User: How can a binder grip a helical surface where greasy side chains lie among charged ones? The target is a carrier domain-containing protein from Thermobifida, and the binder is a nanobody, numbered sequentially along its chain.

Target: MALMNQIETLSAEILPLVAEKCEVPDEVALDTAFDSLDLDSLALVELSVQLTKKFGVEVTDDELFTAGSVARVAELLATKGAHS

Starting nanobody: EVQLLESGGGLVQAGDSLRLSCAASGRTSIIGTMGWFRQAPGKEREFVAAIFWSDGTTYYADSVKGRFTISRDNAKNTVYLQMNSLKPEDTAIYYCAANKYELPLLIAHEDVYQYWGQGTQVTVSS

In silico complex, binder last:
């Protein structure tokens, strides 16, 4: 439960940053594939910088591309020791 | 609100096979992952296997790879654990577990699983 709460809390903090880069931000859910949101490479680079600054852990655009959704980015951050 | 019910446990001899079932009910549309954990007497509960609901990708603990197979029947909201070449070390209570998300990095961490069955006993005698 504690780890799942961390995933959901991190997801809630990540979601608006992803949504602000999307044409249809209301369609972004925690498991929505980034591919389906038409997030381009510039958006992922910008997001990587924002997340690195916000959570104090290194996050690259390649890692965001590989993760592919808000929940999987939260999972990645949790494995790196990020806290909200 | 998801309820999980395990069945298929029992007493078998070393080398035997056994198939466990876990039926999900309630708000089953939210399930992203289903899997199995086990707890032997005096030990911590440990990951056994999991399957992603969307594409059927499977994960196994090293101790069971090649002997156990997880599969799913989406129409019945049910997962199965086929356990072959059973060993006394496989003796445990087997728990079905479910998670709303498909989280490959944390697949083996019980703390990401939100829904749990009551467990079914598997006993393998030598």
């Amino acid at each position: 439960m504690a780890l799942m709460n961390q995933i959901e809390t991190l997801s809630a903090e990540i979601l608006p940053l992803v949504a602000e880069k999307c044409e249809v931000p209301d369609e972004v859910a925690l498991d929505t594939a980034f591919d389906s949101l038409d997030l381009d490479s510039l958006a992922l680079v910008e997001l990587s910088v924002q997340l690195t600054k916000k959570f104090g852990v290194e996050v690259t655009d390649d890692e965001l591309f590989t993760a592919g959704s808000v929940a999987r980015v939260a999972e990645l951050l949790a494995t790196k020791g990020a806290h909200s | 609100e998801v309820q999980l019910l395990e069945s298929g446990g029992g007493l078998v001899q070393a080398g035997d096979s056994l198939r466990l079932s876990c039926a999900a009910s309630g708000r089953t549309s939210i399930i992203g992952t289903m899997g199995w954990f086990r707890q032997a007497p005096g030990k911590e509960r440990e990951f056994v296997a999991a399957i992603f609901w969307s594409d059927g990708t499977t994960y196994y603990a090293d101790s069971v790879k090649g002997r156990f197979t997880i599969s799913r029947d989406n129409a019945k909201n049910t997962v199965y654990l086929q356990m072959n070449s059973l060993k006394p070390e496989d003796t445990a209570i087997y728990y079905c577990a479910a998670n709303k998300y498909e989280l490959p990095l944390l697949i083996a961490h019980e703390d990401v699983y939100q829904y749990w069955g009551q467990g079914t006993q598997v006993t393998v005698s030598s």

Advisor: It has to cover the nonpolar parts without stranding the charges. All structures and outcomes here are computed predictions for the interface, not measurements.

The binder starts out relying on its CDR3 loop. Its Y101, L103, L105 and L106 lie against the target's helices, the last two also forming backbone hydrogen bonds to target E75. Binder K100 and E102 make salt bridges with target E8 and R72, respectively.

User: Suppose F52->L and L106->N go into the binder. What happens to binding?

Advisor: It probably weakens, so the start remains the working design. Asparagine at 106 adds a hydrogen bond to target E75 but gives up leucine's contacts with target I7 and T79, plausibly a poor trade. Position 52, in CDR2, only grazes target R72 either way. The salt bridge to target E8 also disappears.

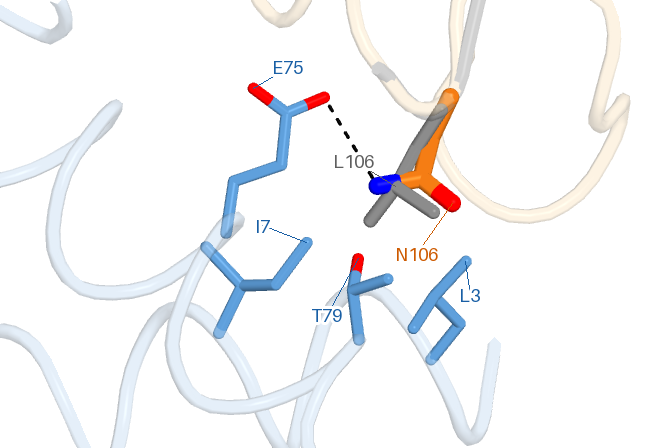
L106->N near target L3, I7, E75 and T79, with the old side chain gray, the new one orange and target residues blue. Dashes in these pictures mark polar contacts in a single prediction; only those that persist from model to model count as bonds in the text.

User: Is F52->Q alone a stronger or weaker candidate?

Advisor: Weaker, it seems. Glutamine, like phenylalanine, only brushes target R72. Binder K100 loses its salt bridge to target E8, though the local contacts don't explain why.

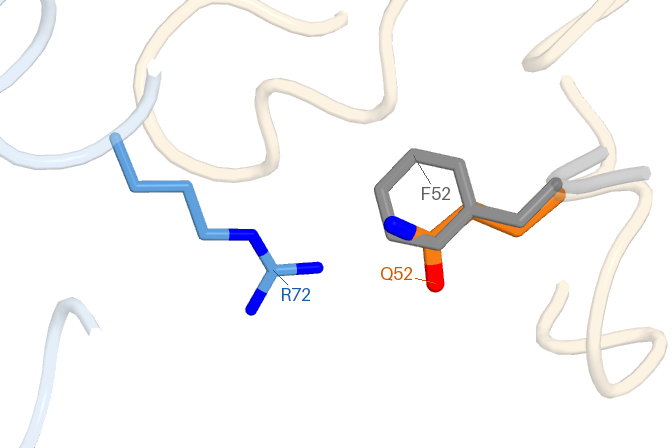
F52->Q beside target R72.

User: K100->R, Y101->M and L106->Y: keep or toss?

Advisor: Toss; predicted binding is far worse. The old residues reached target E8, the M4/L30/A71 patch and the area around L3 and I7. The variant has no reliable placement, so no single edit can be blamed.

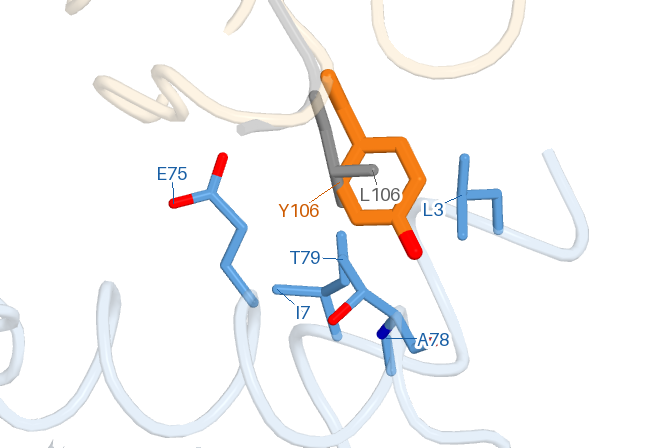
L106->Y near target L3, I7, E75, A78 and T79.

User: What does L103->I do to affinity?

Advisor: It lowers predicted affinity sharply. Leucine rests on target A71 and E75, while the isoleucine variant finds no convincing pose. Branching closer to the backbone may not fit this spot.

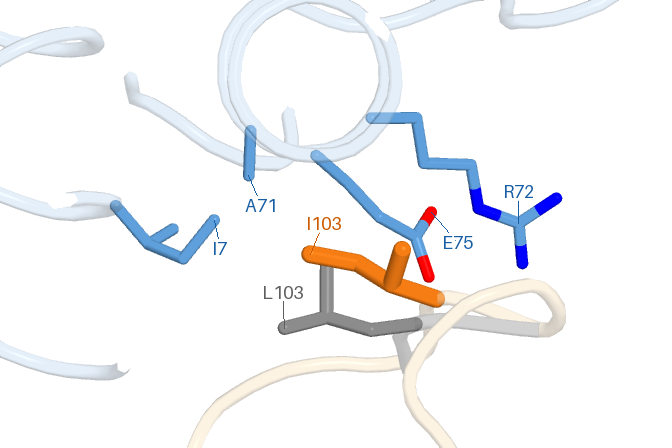
L103->I overlaid on the earlier pose, near target I7, A71, R72 and E75.

User: Should Y101->M, P104->Y and L106->Y bind worse than the working design?

Advisor: No, the prediction is better, and this becomes the working design. Flexible M101 retains target M4, L30 and A71 and adds I7 and E8. Y104 stays against target R72 and gains a backbone hydrogen bond to E75, perhaps because it has the amide hydrogen proline lacks. Y106 preserves leucine's contacts. Binder E102 loses its salt bridge with target R72 and gains a backbone hydrogen bond to target D31, despite their like charges. The credit belongs to the combination.

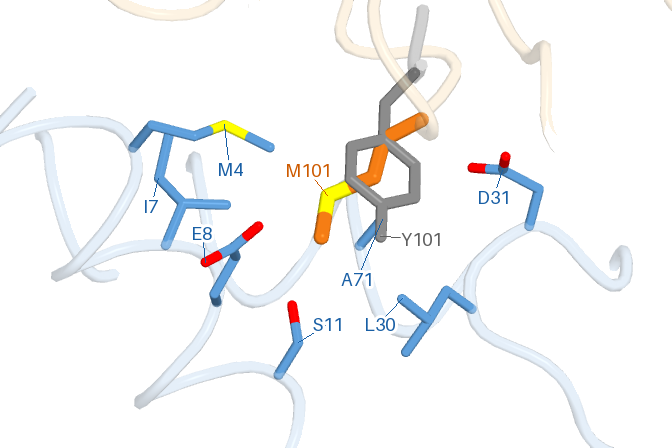
Y101->M among target M4, I7, E8, S11, L30, D31 and A71.

User: Suppose we add L103->M, Y106->D and D111->N?

Advisor: Binding would likely be much weaker, with no dependable pose. Binder L103 and Y106 both covered target I7 and E75, while D111 hardly touched the target. Aspartate beside that glutamate could be repelled, but this is untested alone.

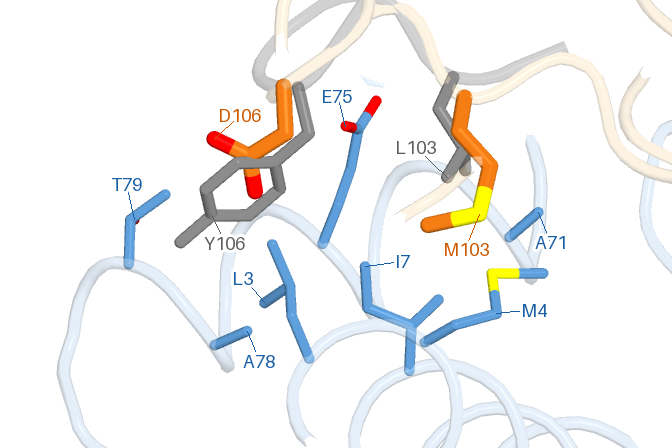
Y106->D and L103->M overlaid on the earlier pose, near target L3, M4, I7, A71, E75, A78 and T79.

User: Is F52->W stronger or weaker?

Advisor: Stronger, it seems, and it joins the working design. Tryptophan settles against target R72, which phenylalanine only skimmed. Its broader ring probably suits arginine's flat, charged end. Binder L105 also gains contact with target T79, while M101 loses target L30.

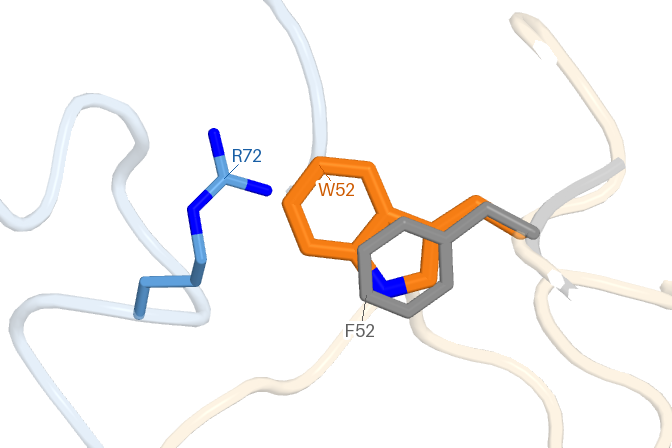
F52->W beside target R72.

User: L105->R: keep or toss?

Advisor: Toss; modelled binding is far worse, and no clear pose emerges. Leucine lay across target E75, L76 and T79. Although arginine could pair with glutamate, this spot appears to prefer a nonpolar cover.

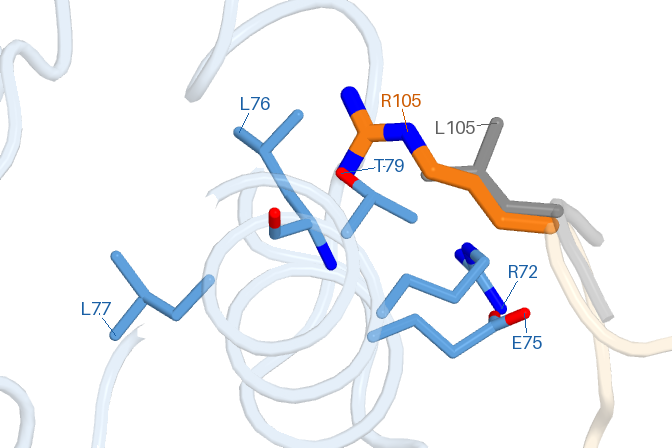
L105->R overlaid on the earlier pose, near target R72, E75, L76, L77 and T79.

User: What does A108->G do to affinity?

Advisor: Nothing meaningful is predicted, so alanine stays. Neither residue touches the target consistently, which fits the indifference to losing a methyl group.

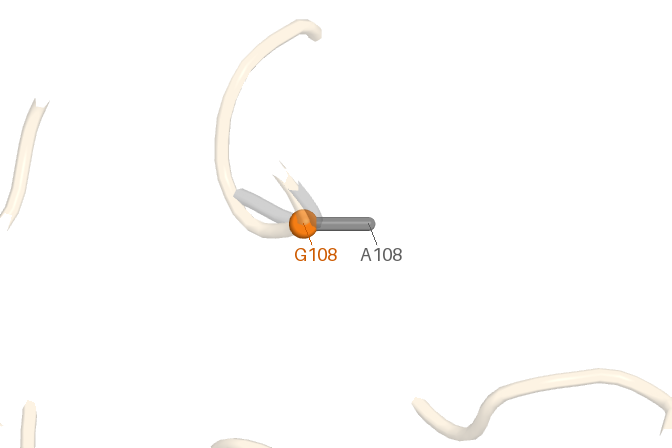
A108->G, with no target residue close enough to draw.

User: Should K100->R with L105->F bind worse?

Advisor: Yes, worse in the prediction. R100 loses lysine's salt bridge to target E8 and merely grazes target D31. F105 keeps leucine's contacts, but binder L103 leaves target I7, and Y104 stops resting on target A67 and E75. The bulkier ring may nudge the loop, though either edit could be responsible.

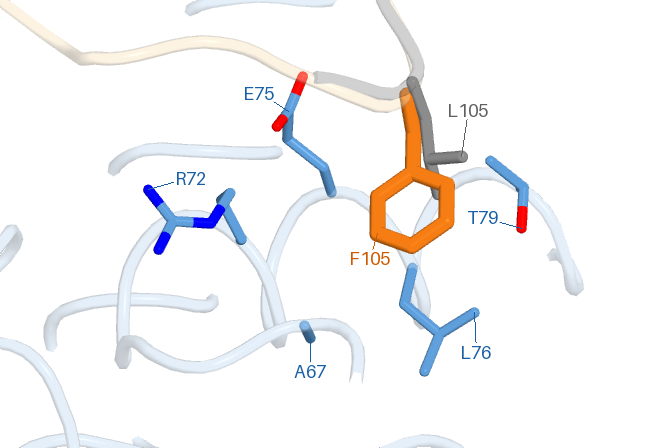
L105->F near target A67, R72, E75, L76 and T79.

User: Suppose we introduce Y106->S, D111->E and V112->T?

Advisor: Binding would probably weaken greatly. Serine hydrogen-bonds to target E75 but abandons the ring's cover of target L3, I7 and T79, and binder Y104 loses contacts too. E111 and T112 keep their predecessors' contacts, with E111 adding a backbone bond to target M1. As with asparagine at 106, extra hydrogen bonding seems not to repay lost packing.

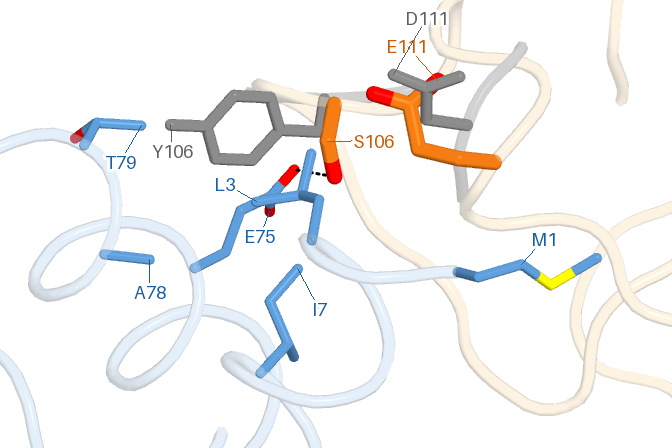
Y106->S and D111->E near target M1, L3, I7, E75, A78 and T79.

User: Is N99->L with K100->R stronger or weaker?

Advisor: Stronger, by prediction, and both edits enter the working design. This time R100 holds the salt bridge to target E8, and binder M101 regains target L30. Position 99 has no steady target contact before or after. Leucine might help shape the loop, but the contacts don't settle which edit matters.

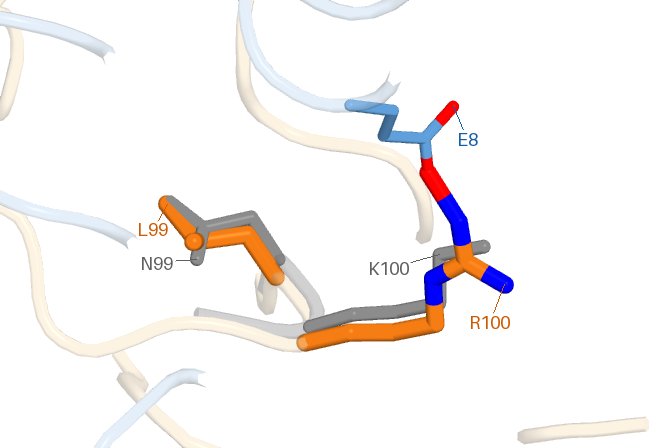
K100->R and N99->L, with target E8.

User: W52->F, E102->D and Y106->L: keep or toss?

Advisor: Toss; computed binding falls steeply. F52 still meets target R72, and D102 keeps glutamate's contacts. However, L106 misses target I7, and binder L103 loses target A71. Shrinking both aromatic residues may loosen the fit, though these modest contact changes don't fully explain the drop.

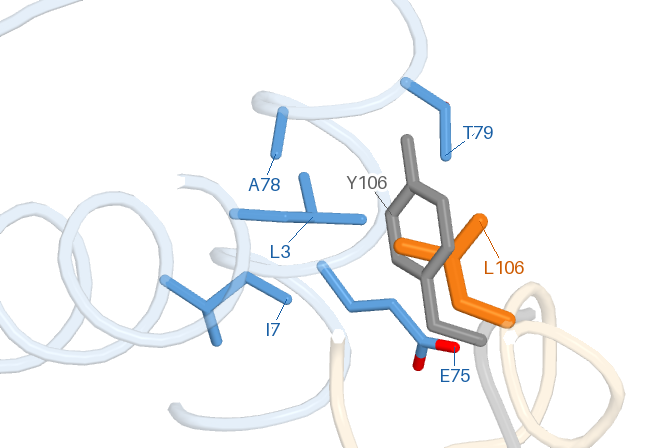
Y106->L near target L3, I7, E75, A78 and T79.

User: What do E102->D, Y104->T and Y106->L do to affinity?

Advisor: They lower it greatly in the model. D102 keeps its backbone bonds but no longer rests against target D31. T104 gains a hydrogen bond to target E75 while losing tyrosine's packing there and on target A67. L106 again misses target I7. Smaller side chains plausibly leave too much surface uncovered.

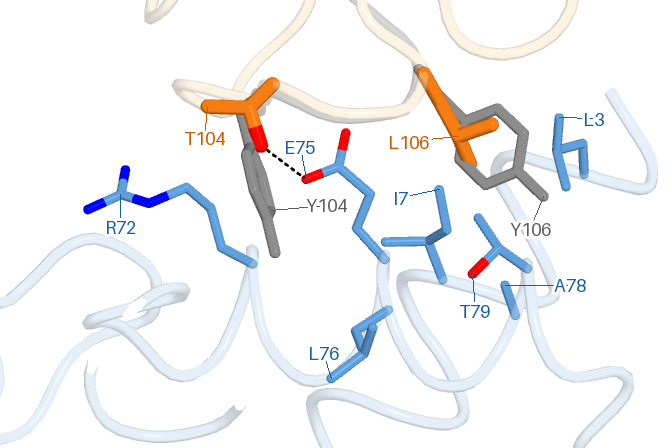
Y106->L and Y104->T near target L3, I7, R72, E75, L76, A78 and T79.

User: Should R100->K, L103->G and L105->I bind worse?

Advisor: Yes, far worse is expected, with no trustworthy pose. Lysine has paired with target E8 before, so suspicion falls on the leucines. Glycine removes the side chain covering target A71 and E75, and isoleucine reshapes the one over target L76 and T79.

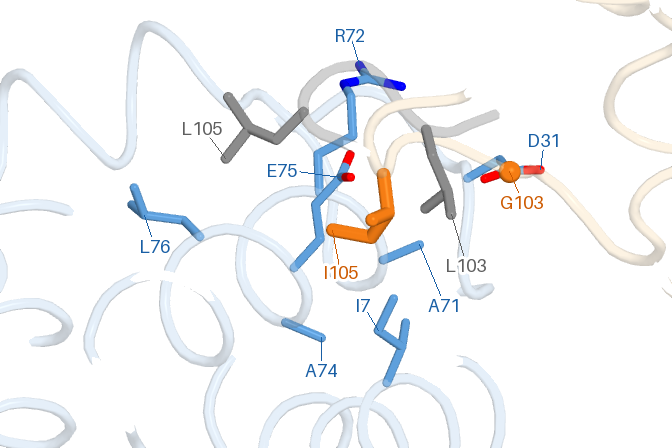
L105->I and L103->G overlaid on the earlier pose, near target I7, D31, A71, R72, A74, E75 and L76.

User: Suppose W52->D goes in alone?

Advisor: Binding would likely be much weaker. Aspartate replaces ring contact with a salt bridge to target R72, and binder Y106 loses target I7. Charge pairs pay a price for shedding water, which may be why this one cannot replace tryptophan.

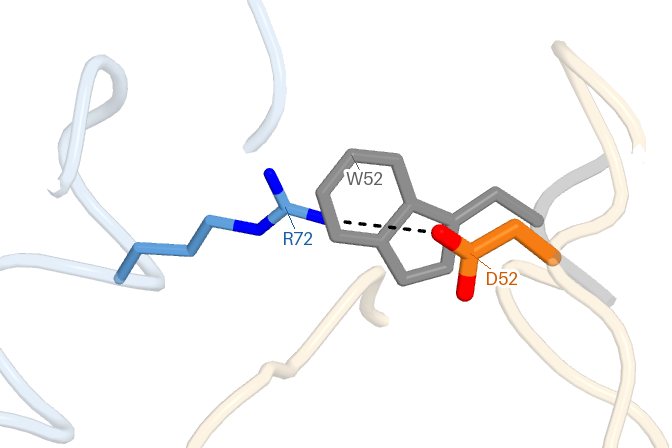
W52->D beside target R72.

User: Is W52->A with Y104->D stronger or weaker?

Advisor: Weaker, it seems. A52 no longer holds contact with target R72. D104 keeps the backbone bond to target E75 but loses the ring's contacts with it, A67 and R72. Binder M101 also leaves target E8 and L30. Removing both rings from that arginine is a plausible cause.

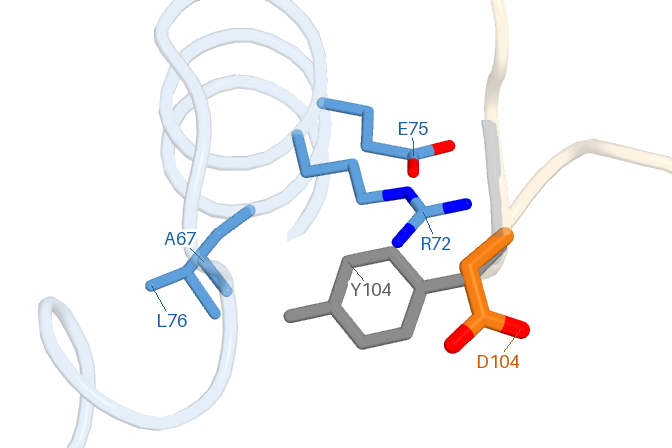
Y104->D near target A67, R72, E75 and L76.

User: Which design comes out best, and what does this target want?

Advisor: The best carries F52->W, N99->L, K100->R, Y101->M, P104->Y and L106->Y. It has a confidently modelled interface and is predicted to bind far better than the start.

Final nanobody: EVQLLESGGGLVQAGDSLRLSCAASGRTSIIGTMGWFRQAPGKEREFVAAIWWSDGTTYYADSVKGRFTISRDNAKNTVYLQMNSLKPEDTAIYYCAALRMELYLYIAHEDVYQYWGQGTQVTVSS

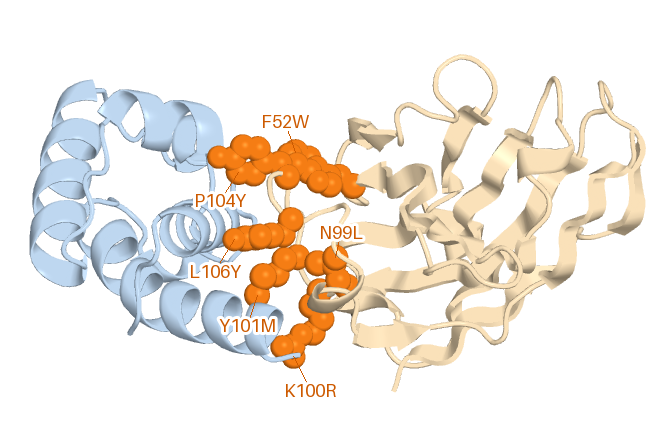
The final complex, with the target pale blue, the binder pale orange and side chains that differ from the start as orange spheres.

The predictions favor broad side-chain cover of the helices, with the backbone of binder residues 104 to 106 hydrogen-bonding to target E75. They favor tryptophan at binder position 52 against target R72, and a positive residue at 100 that reaches target E8. Leucines at 103 and 105 suit target A71 and L76, respectively. Methionine at 101 over target M4 and I7, tyrosine at 104 by target A67 and R72, and tyrosine at 106 over target L3, I7 and T79 are supported as a set.

They argue against replacing either leucine, even with a similar residue, and against small or polar side chains at 52, 104 and 106, although much of that evidence comes from combined edits. Above all, they disfavor giving up packing to gain a single hydrogen bond or salt bridge.